Engineer: A tryptophan stands out at this site on a bromodomain of bromodomain-containing protein 2, and the binder facing it is an antibody Fv.

The target is: GKLSEQLKHCNGILKELLSKKHAAYAWPFYKPVDASALGLHDYHDIIKHPMDLSTVKRKMENRDYRDAQEFAADVRLMFSNCYKYNPPDHDVVAMARKLQDVFEFRYAKM

The starting design is: VH: QITLKESGPTLVKPTQTLTLTCTFSGFSLSTNLVTVSWIRQPPGKALEWLASIRTYDGKSYNPSLKSRLTVTKDTSKNQVVLTMTNMDPVDTATYYCARVRSLALAYWGQGTLVTVSS VL: DIQMTQSPSSLSTSVGDRVTITCRASQDISKLLAWYQQKPGKAPKLLIYDATKLQSGVASRFSGSGSGTDFTFTISSLQPEDVATYFCQQSREFSITFGQGTKLEIK

Computed backbone of the complex, before any changes:
């Protein structure tokens, strides 16, 4: 139906975000933040709902998303977490902005 | 302050393996989301990217040299190590390590000239 | 690989002149392009990133423009200390590539 078609488009967006085309700025978002490995001892105090592209992919494959809005909320949560935790001049924030521009453009065109 | 410095042999013989170490300060591959890259420049010629290593142990290699290259890190020593096998006189170059910021090579070491000859 | 072609390969001009160097990518790289200055015996120095953004501590006479495949680097008024080789570099892919360089001299 119509919802299934929207989710197919969302999966296409997800595949693009994970593709080599965007890898140079997307790579920090491929896997969950490993706070202990990165020495970010306050990460889970500040970020209550972690999100990353591998988690979005698993949820899409498991049919956890009921519509495009649920998918977009998780992708935007991932970016919002980055903006919330990091200083605005941090390089990862610049990378998040580049990737979010790709996402928002593609999502708006669906 | 961010600094990087290359170290290793300045003369190697053909067929030998080159091992270069980049020692850096002012950032860490374990506590920052960063990329460190190796670049070389033969005398009077263009820059050529060799390899990169990132936080989370992501690695990338120049496809034309991939079979000869290995990049590793030792985060406790703030070091990245490049190994290049089967050296040849055409590999004579200045070798640089550099740190990426804003998708550009913002911080460079001074470089080390490696001469490959008998 | 994304090939970067720079033009011209060398340039000789006078102090105070406007200098223009171009770089063309073999495919769309958006604004993911940097410009470097390299003096003899020294490591490259980053001047411009994201095609147009001036690196901290770099003189305002340096600028960049372009998007997609065609990029321009400009020195608004050449100074004696600007004698160097200039390179572009794409960062669209992890497999980064450089232009062949433009050698700038004062005549």
């Amino acid at each position: 139906g119509k919802l299934s078609e929207q989710l197919k488009h969302c999966n296409g967006i997800l595949k693009e975000l994970l593709s080599k085309k965007h890898a140079a700025y997307a790579w920090p978002f491929y896997k969950p933040v490993d706070a202990s490995a990165l020495g970010l001892h306050d990460y889970h105090d500040i970020i209550k709902h972690p999100m990353d592209l591998s988690t979005v992919k698993r949820k899409m494959e498991n049919r956890d998303y009921r519509d495009a809005q649920e998918f977009a909320a998780d992708v935007r949560l991932m970016f919002s977490n980055c903006y919330k935790y990091n200083p605005p001049d941090h390089d990862v924030v610049a990378m998040a902005r580049k990737l979010q521009d790709v996402f928002e453009f593609r999502y708006a065109k669906m | 302050q961010i600094t990087l410095k290359e170290s290793g042999p300045t003369l190697v013989k053909p067929t030998q393996t080159l091992t270069l170490t980049c020692t850096f300060s002012g950032f860490s591959l374990s506590t920052n989301l960063v990329t460190v890259s190796w670049i070389r420049q033969p005398p009077g010629k263009a820059l050529e990217w060799l390899a990169s290593i990132r936080t989370y142990d992501g690695k990338s290699y120049n496809p034309s040299l991939k079979s000869r290259l290995t990049v590793t890190k030792d985060t406790s020593k703030n070091q990245v190590v490049l190994t290049m096998t089967n050296m040849d006189p055409v590999d004579t170059a200045t070798y640089y390590c550099a740190r990426v910021r804003s998708l550009a090579l913002a911080y460079w070491g001074q470089g080390t000239l490696v001469t490959v000859s008998s | 690989d994304i090939q970067m072609t720079q033009s011209p390969s060398s340039l000789s001009t006078s102090v105070g002149d406007r200098v223009t160097i171009t770089c063309r990518a073999s495919q769309d790289i958006s604004k993911l392009l940097a410009w470097y200055q390299q003096k003899p015996g020294k490591a490259p120095k980053l001047l411009i990133y994201d095609a147009t953004k001036l690196q901290s501590g770099v003189a305002s006479r340096f600028s960049g423009s372009g998007s997609g495949t065609d990029f321009t680097f400009t020195i608004s008024s050449l100074q004696p200390e600007d004698v160097a080789t200039y390179f572009c570099q794409q960062s669209r892919e992890f497999s980064i590539t450089f232009g062949q360089g433009t050698k700038l001299e004062i005549k």

Analyst: Nothing here is measured; structures and outcomes alike are computed predictions. H: and L: mark the binder's heavy and light chains, unprefixed residues are the target's, and numbering runs sequentially along each chain.

Engineer: The first step puts isoleucine in place of H:Thr55, alanine in place of L:Ser91 and leucine in place of L:Arg92. The threonine rests on Trp27, the serine grazes Ala24, and the arginine hydrogen-bonds to Lys21's backbone. How do you rate that for binding?

Analyst: Very harmful, the prediction says. No reliable pose emerges, so contacts cannot explain the drop, and the start remains the incumbent.

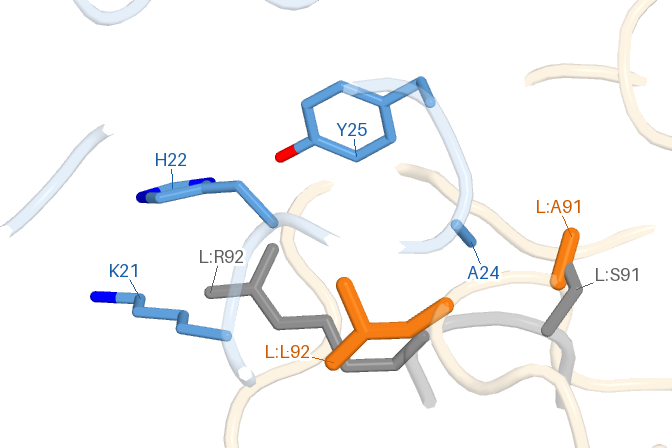
Leucine at L:92 and alanine at L:91 near Lys21, Ala24 and Tyr25, with old side chains gray, new ones orange and target residues blue. Dashes in these pictures mark polar contacts in a single prediction; the text counts only contacts that most of the models share.

Engineer: Take asparagine in place of H:Arg54, which lies against Trp27; lysine in place of H:Arg101, which hydrogen-bonds to Asp89's backbone; and asparagine in place of L:Glu93, which lacks a steady partner. Good idea or bad?

Analyst: Good idea; predicted affinity rises, and this becomes the incumbent. H:Asn54 stays on Trp27, H:Lys101 brushes Asp91, and L:Asn93 forms a backbone-to-backbone hydrogen bond with Lys21. That bond may help, but the three changes share the credit.

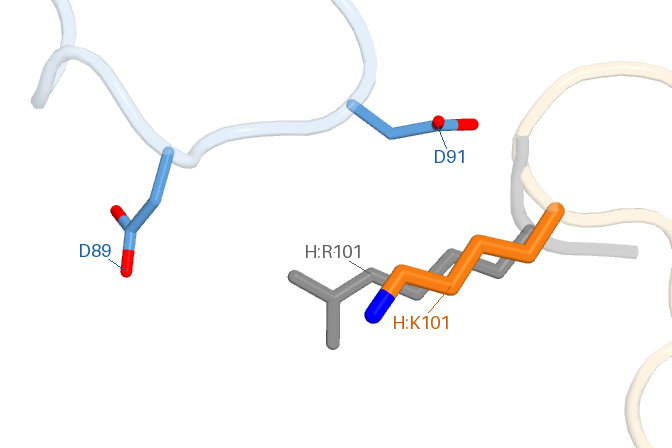
Lysine in place of H:Arg101, with Asp89 and Asp91.

Engineer: What does valine in place of L:Asn93, Lys21's backbone partner, do to the complex?

Analyst: Weakens it, as modelled. Valine only skims Lys21, and H:Ser102 loses its backbone bond to Asp91. A side chain branching so near the backbone may distort the loop.

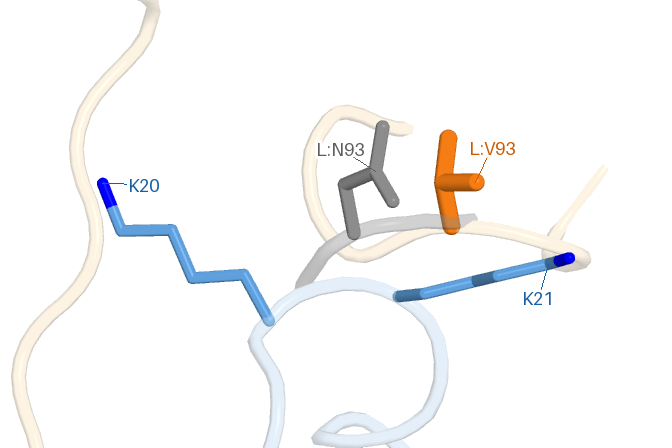
Valine in place of L:Asn93, with Lys20 and Lys21.

Engineer: L:Arg92 presses against Lys21 despite their like charges. Does leucine in its place give better affinity than the incumbent's?

Analyst: No, poorer predicted affinity. Leucine scarcely reaches Tyr25, so the lost packing may outweigh any relief from repulsion.

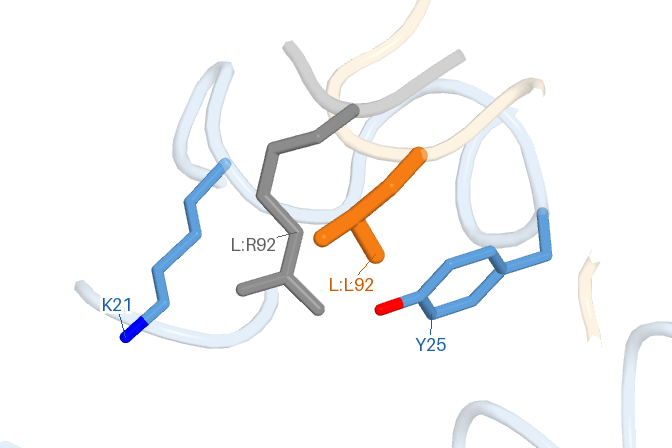
Leucine in place of L:Arg92, with Lys21 and Tyr25.

Engineer: Combine that change with isoleucine in place of H:Leu33, which contacts Trp27 and Leu38, and leucine in place of L:Phe94, which covers Ala23 and Ala24. Stronger or weaker?

Analyst: Neither; computed binding is about equal, and the incumbent stays. H:Ile33 adds Pro28 to its contacts, L:Leu94 still covers both alanines, and L:Leu92 makes only glancing contact. The two added changes may together offset its cost.

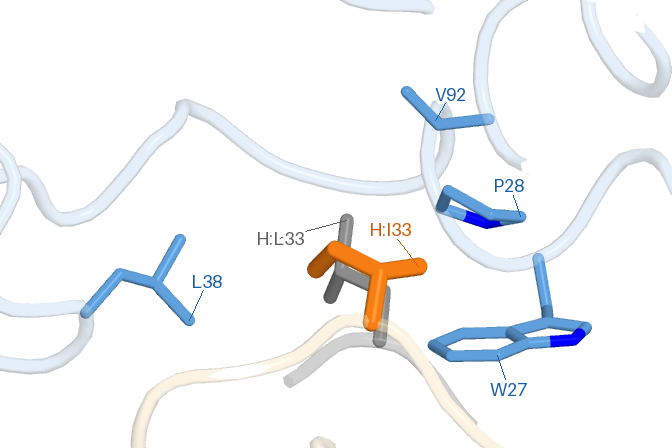
Isoleucine in place of H:Leu33, with Trp27, Pro28, Leu38 and Val92.

Engineer: Rate phenylalanine in place of H:Tyr56, aspartate in place of L:Ser91 and leucine in place of L:Arg92. The tyrosine meets Trp27, Pro28 and Lys31, the serine grazes Ala24, and the arginine leans on Lys21.

Analyst: Beneficial, by the prediction, and all three carry forward. H:Phe56 keeps Trp27 and Pro28, while the light-chain pair only brush their neighbours. Elsewhere, H:Leu33 reaches Val92 and H:Thr35 hydrogen-bonds to Trp27. Since the leucine alone hurts, its companions probably compensate.

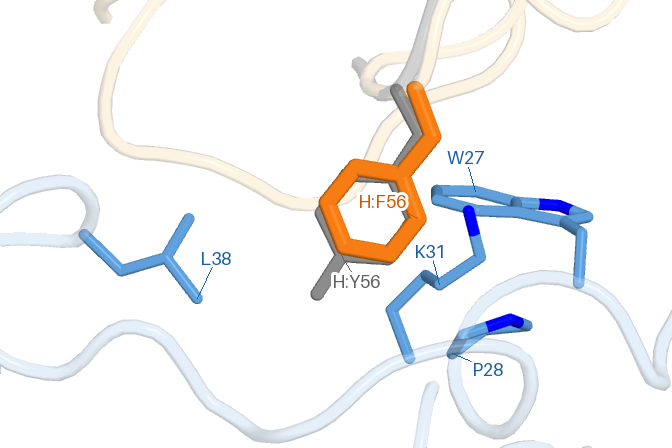
Phenylalanine in place of H:Tyr56, with Trp27, Pro28, Lys31 and Leu38.

Engineer: Asparagine in place of L:Lys31, which has no lasting target contact: good idea or bad?

Analyst: Neither, really. Predicted binding holds steady, plausibly because asparagine finds no partner either. The incumbent keeps its lysine.

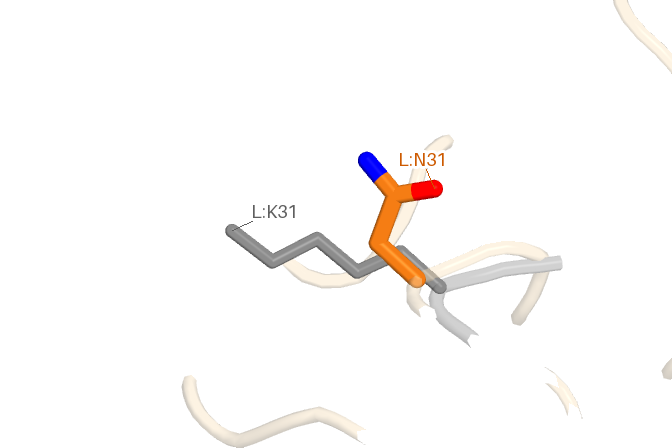
Asparagine in place of L:Lys31, with no target residue close enough to draw.

Engineer: H:Val100 also lacks a steady contact. What does threonine in its place do to the complex?

Analyst: Strengthens it in the prediction, giving a new incumbent. Threonine only grazes Asp91, but H:Phe56 gains Leu38 and L:Leu32 gains Tyr25, while H:Leu33 leaves Leu38 and H:Thr35 loses its Trp27 bond. Trading a methyl for a hydroxyl may help indirectly, by shifting how the loops settle.

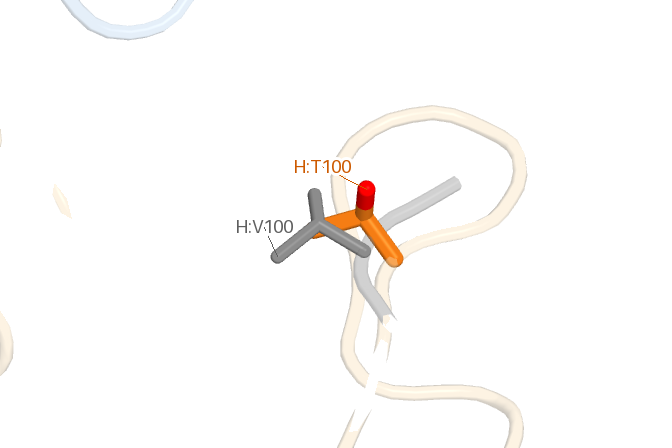
Threonine in place of H:Val100, with no target residue close enough to draw.

Engineer: Consider tyrosine in place of H:Asn54, arginine in place of H:Thr55 and lysine in place of H:Ser102. The first two positions sit against Trp27, and the serine's backbone bonds to Asp91. Does affinity improve?

Analyst: No, expected affinity is far poorer, with no dependable pose. Three larger side chains may crowd the interface, though no contacts confirm that.

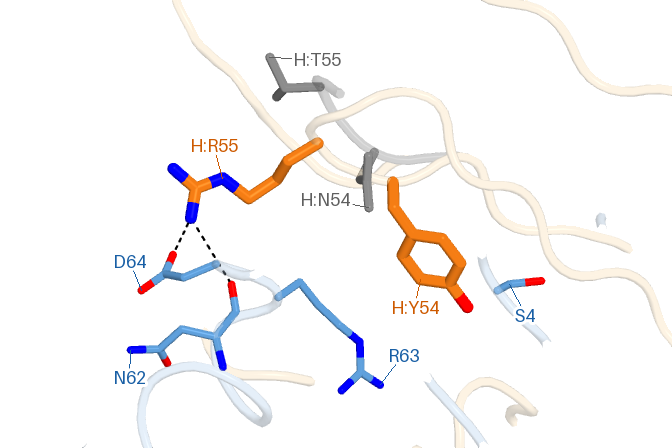
Arginine at H:55 and tyrosine at H:54 near Ser4, Asn62, Arg63 and Asp64, with the old binder laid onto the new pose.

Engineer: Now tyrosine in place of H:Phe56, whose ring touches Trp27, Pro28 and Leu38. Stronger or weaker?

Analyst: About equal, as computed, so phenylalanine stays. Tyrosine loses Leu38 but holds Trp27 and Pro28, suggesting that either aromatic ring suits this nonpolar patch.

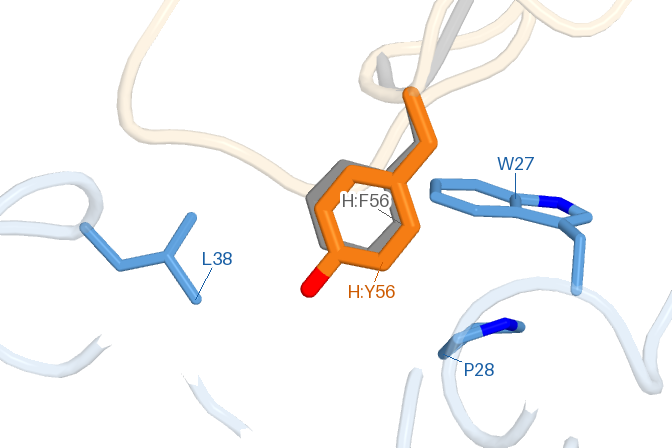
Tyrosine in place of H:Phe56, with Trp27, Pro28 and Leu38.

Engineer: Rate tryptophan in place of H:Thr31, which rests on Leu38; histidine in place of H:Ser102, bonded to the target's Asp91; and valine in place of L:Asp91, which skims Ala24.

Analyst: Very harmful to predicted binding. H:Trp31 covers Leu38 and Gly39, and the other two keep their contacts. However, H:Phe56 leaves Leu38, L:Leu32 leaves Lys98, and L:Asn93's backbone bond slips from Lys21 to Lys20. Added bulk may displace the binder, but no single change can be blamed.

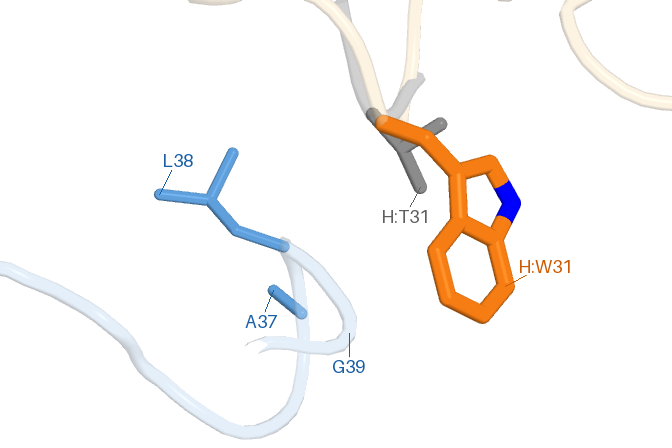
Tryptophan in place of H:Thr31, with Ala37, Leu38 and Gly39.

Engineer: Aspartate in place of L:Asn93, which bonds to Lys21's backbone: good idea or bad?

Analyst: Bad idea; modelled binding drops. Aspartate merely brushes Lys20 and Lys21, despite its complementary charge. As with valine, losing the backbone bond is the likely cost.

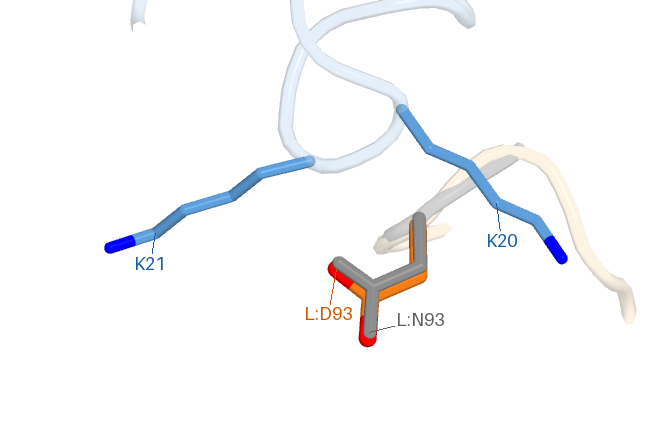
Aspartate in place of L:Asn93, with Lys20 and Lys21.

Engineer: What does valine in place of H:Asn54, which lies against Trp27, do to the complex?

Analyst: Weakens it greatly, in the prediction. Valine still meets Trp27, and nearby residues gain contacts, yet L:Asn93 loses its Lys21 bond. Perhaps a branched, nonpolar residue here reseats the whole binder.

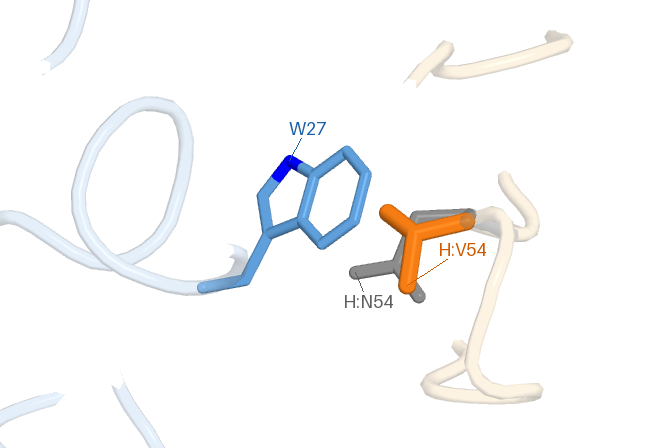
Valine in place of H:Asn54, with Trp27.

Engineer: Take isoleucine in place of H:Asn54, glutamate in place of H:Lys101 and alanine in place of L:Asn93. The originals respectively touch Trp27, graze Asp91 and bond to Lys21. Is affinity better than the incumbent's?

Analyst: No, it is predicted to be far poorer, and the pose is uncertain. Isoleucine branches like valine, and glutamate could repel Asp91, but these are only inferences.

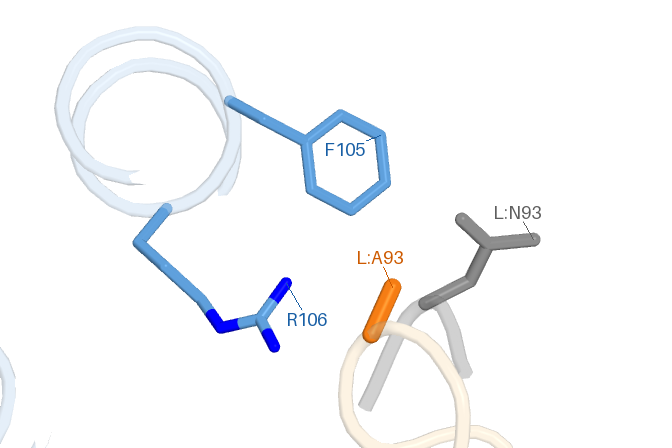
Alanine in place of L:Asn93 near Phe105 and Arg106, with the old binder laid onto the new pose.

Engineer: Next come histidine in place of H:Lys101, which brushes Asp91; alanine in place of L:Leu32, which lies on Tyr25 and Lys98; and glutamate in place of L:Asp50, salt-bridged to Lys98. Stronger or weaker?

Analyst: Much weaker, as modelled. H:His101 hydrogen-bonds to Asp91 and H:Arg99 forms a salt bridge with it, but L:Ala32 and L:Glu50 hardly reach Lys98. Losing the light chain's packing and salt bridge probably outweighs those gains.

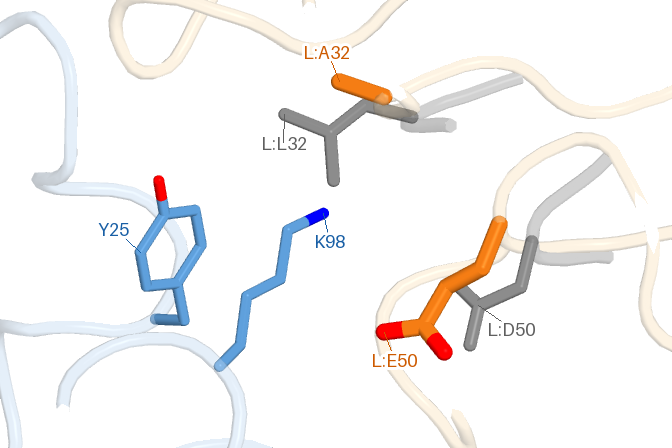
Alanine at L:32 and glutamate at L:50, with Tyr25 and Lys98.

Engineer: Rate methionine in place of H:Val34, which grazes Trp27; tyrosine in place of H:Phe56, on Trp27, Pro28 and Leu38; and alanine in place of L:Phe94, which covers Lys20, Ala23 and Ala24.

Analyst: Harmful, the prediction says. Methionine still only grazes Trp27, tyrosine loses Leu38, and alanine barely reaches the patch the ring covers. Tyrosine alone is neutral, so I suspect the shrunken side chain at L:94, though methionine may contribute.

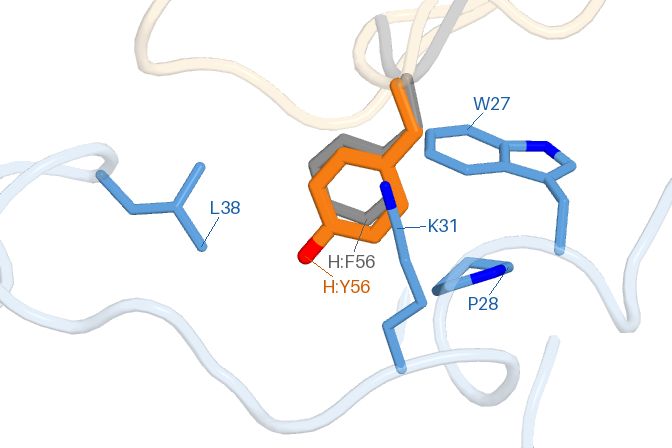
Tyrosine in place of H:Phe56, with Trp27, Pro28, Lys31 and Leu38.

Engineer: Which design ranks best overall?

Analyst: The incumbent from the eighth step, with far better predicted binding than the start and a confidently modelled interface. It carries H:Asn54, H:Phe56, H:Thr100, H:Lys101, L:Asp91, L:Leu92 and L:Asn93.

Its sequence is: VH: QITLKESGPTLVKPTQTLTLTCTFSGFSLSTNLVTVSWIRQPPGKALEWLASINTFDGKSYNPSLKSRLTVTKDTSKNQVVLTMTNMDPVDTATYYCARTKSLALAYWGQGTLVTVSS VL: DIQMTQSPSSLSTSVGDRVTITCRASQDISKLLAWYQQKPGKAPKLLIYDATKLQSGVASRFSGSGSGTDFTFTISSLQPEDVATYFCQQDLNFSITFGQGTKLEIK

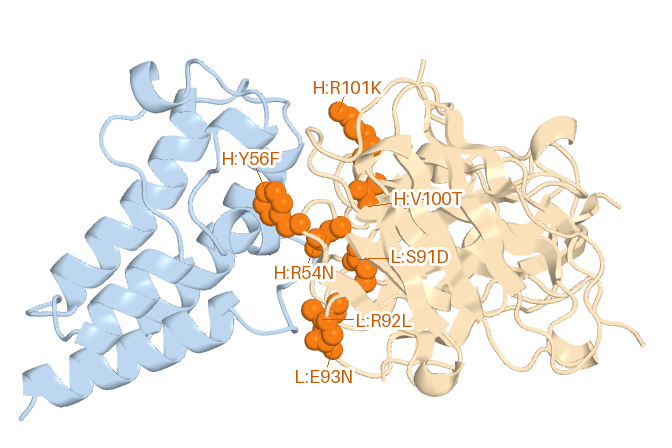
The whole final complex, with the target pale blue, the binder pale orange and side chains that differ from the start as orange spheres.

Engineer: What does this target want from a binder?

Analyst: The predictions favor surrounding Trp27 with an aliphatic residue at H:33, small polar residues at H:54 and H:55, and an aromatic ring at H:56, while H:Thr31 rests on Leu38. They favor a sizeable hydrophobic residue at L:94 over Ala23 and Ala24, leucines at H:103 and L:32 against Tyr25 and Lys98, and L:Asp50 pairing with Lys98. Backbone bonds tie H:Ser102 to Asp91 and L:Asn93 to Lys21, and threonine outranks valine at H:100.

They disfavor valine at H:54, valine or aspartate at L:93, and leucine at L:92 as a lone change. Less certainly, because those changes come in groups, they discourage enlarging H:Ser102, shrinking L:Phe94 or loosening the hold on Lys98.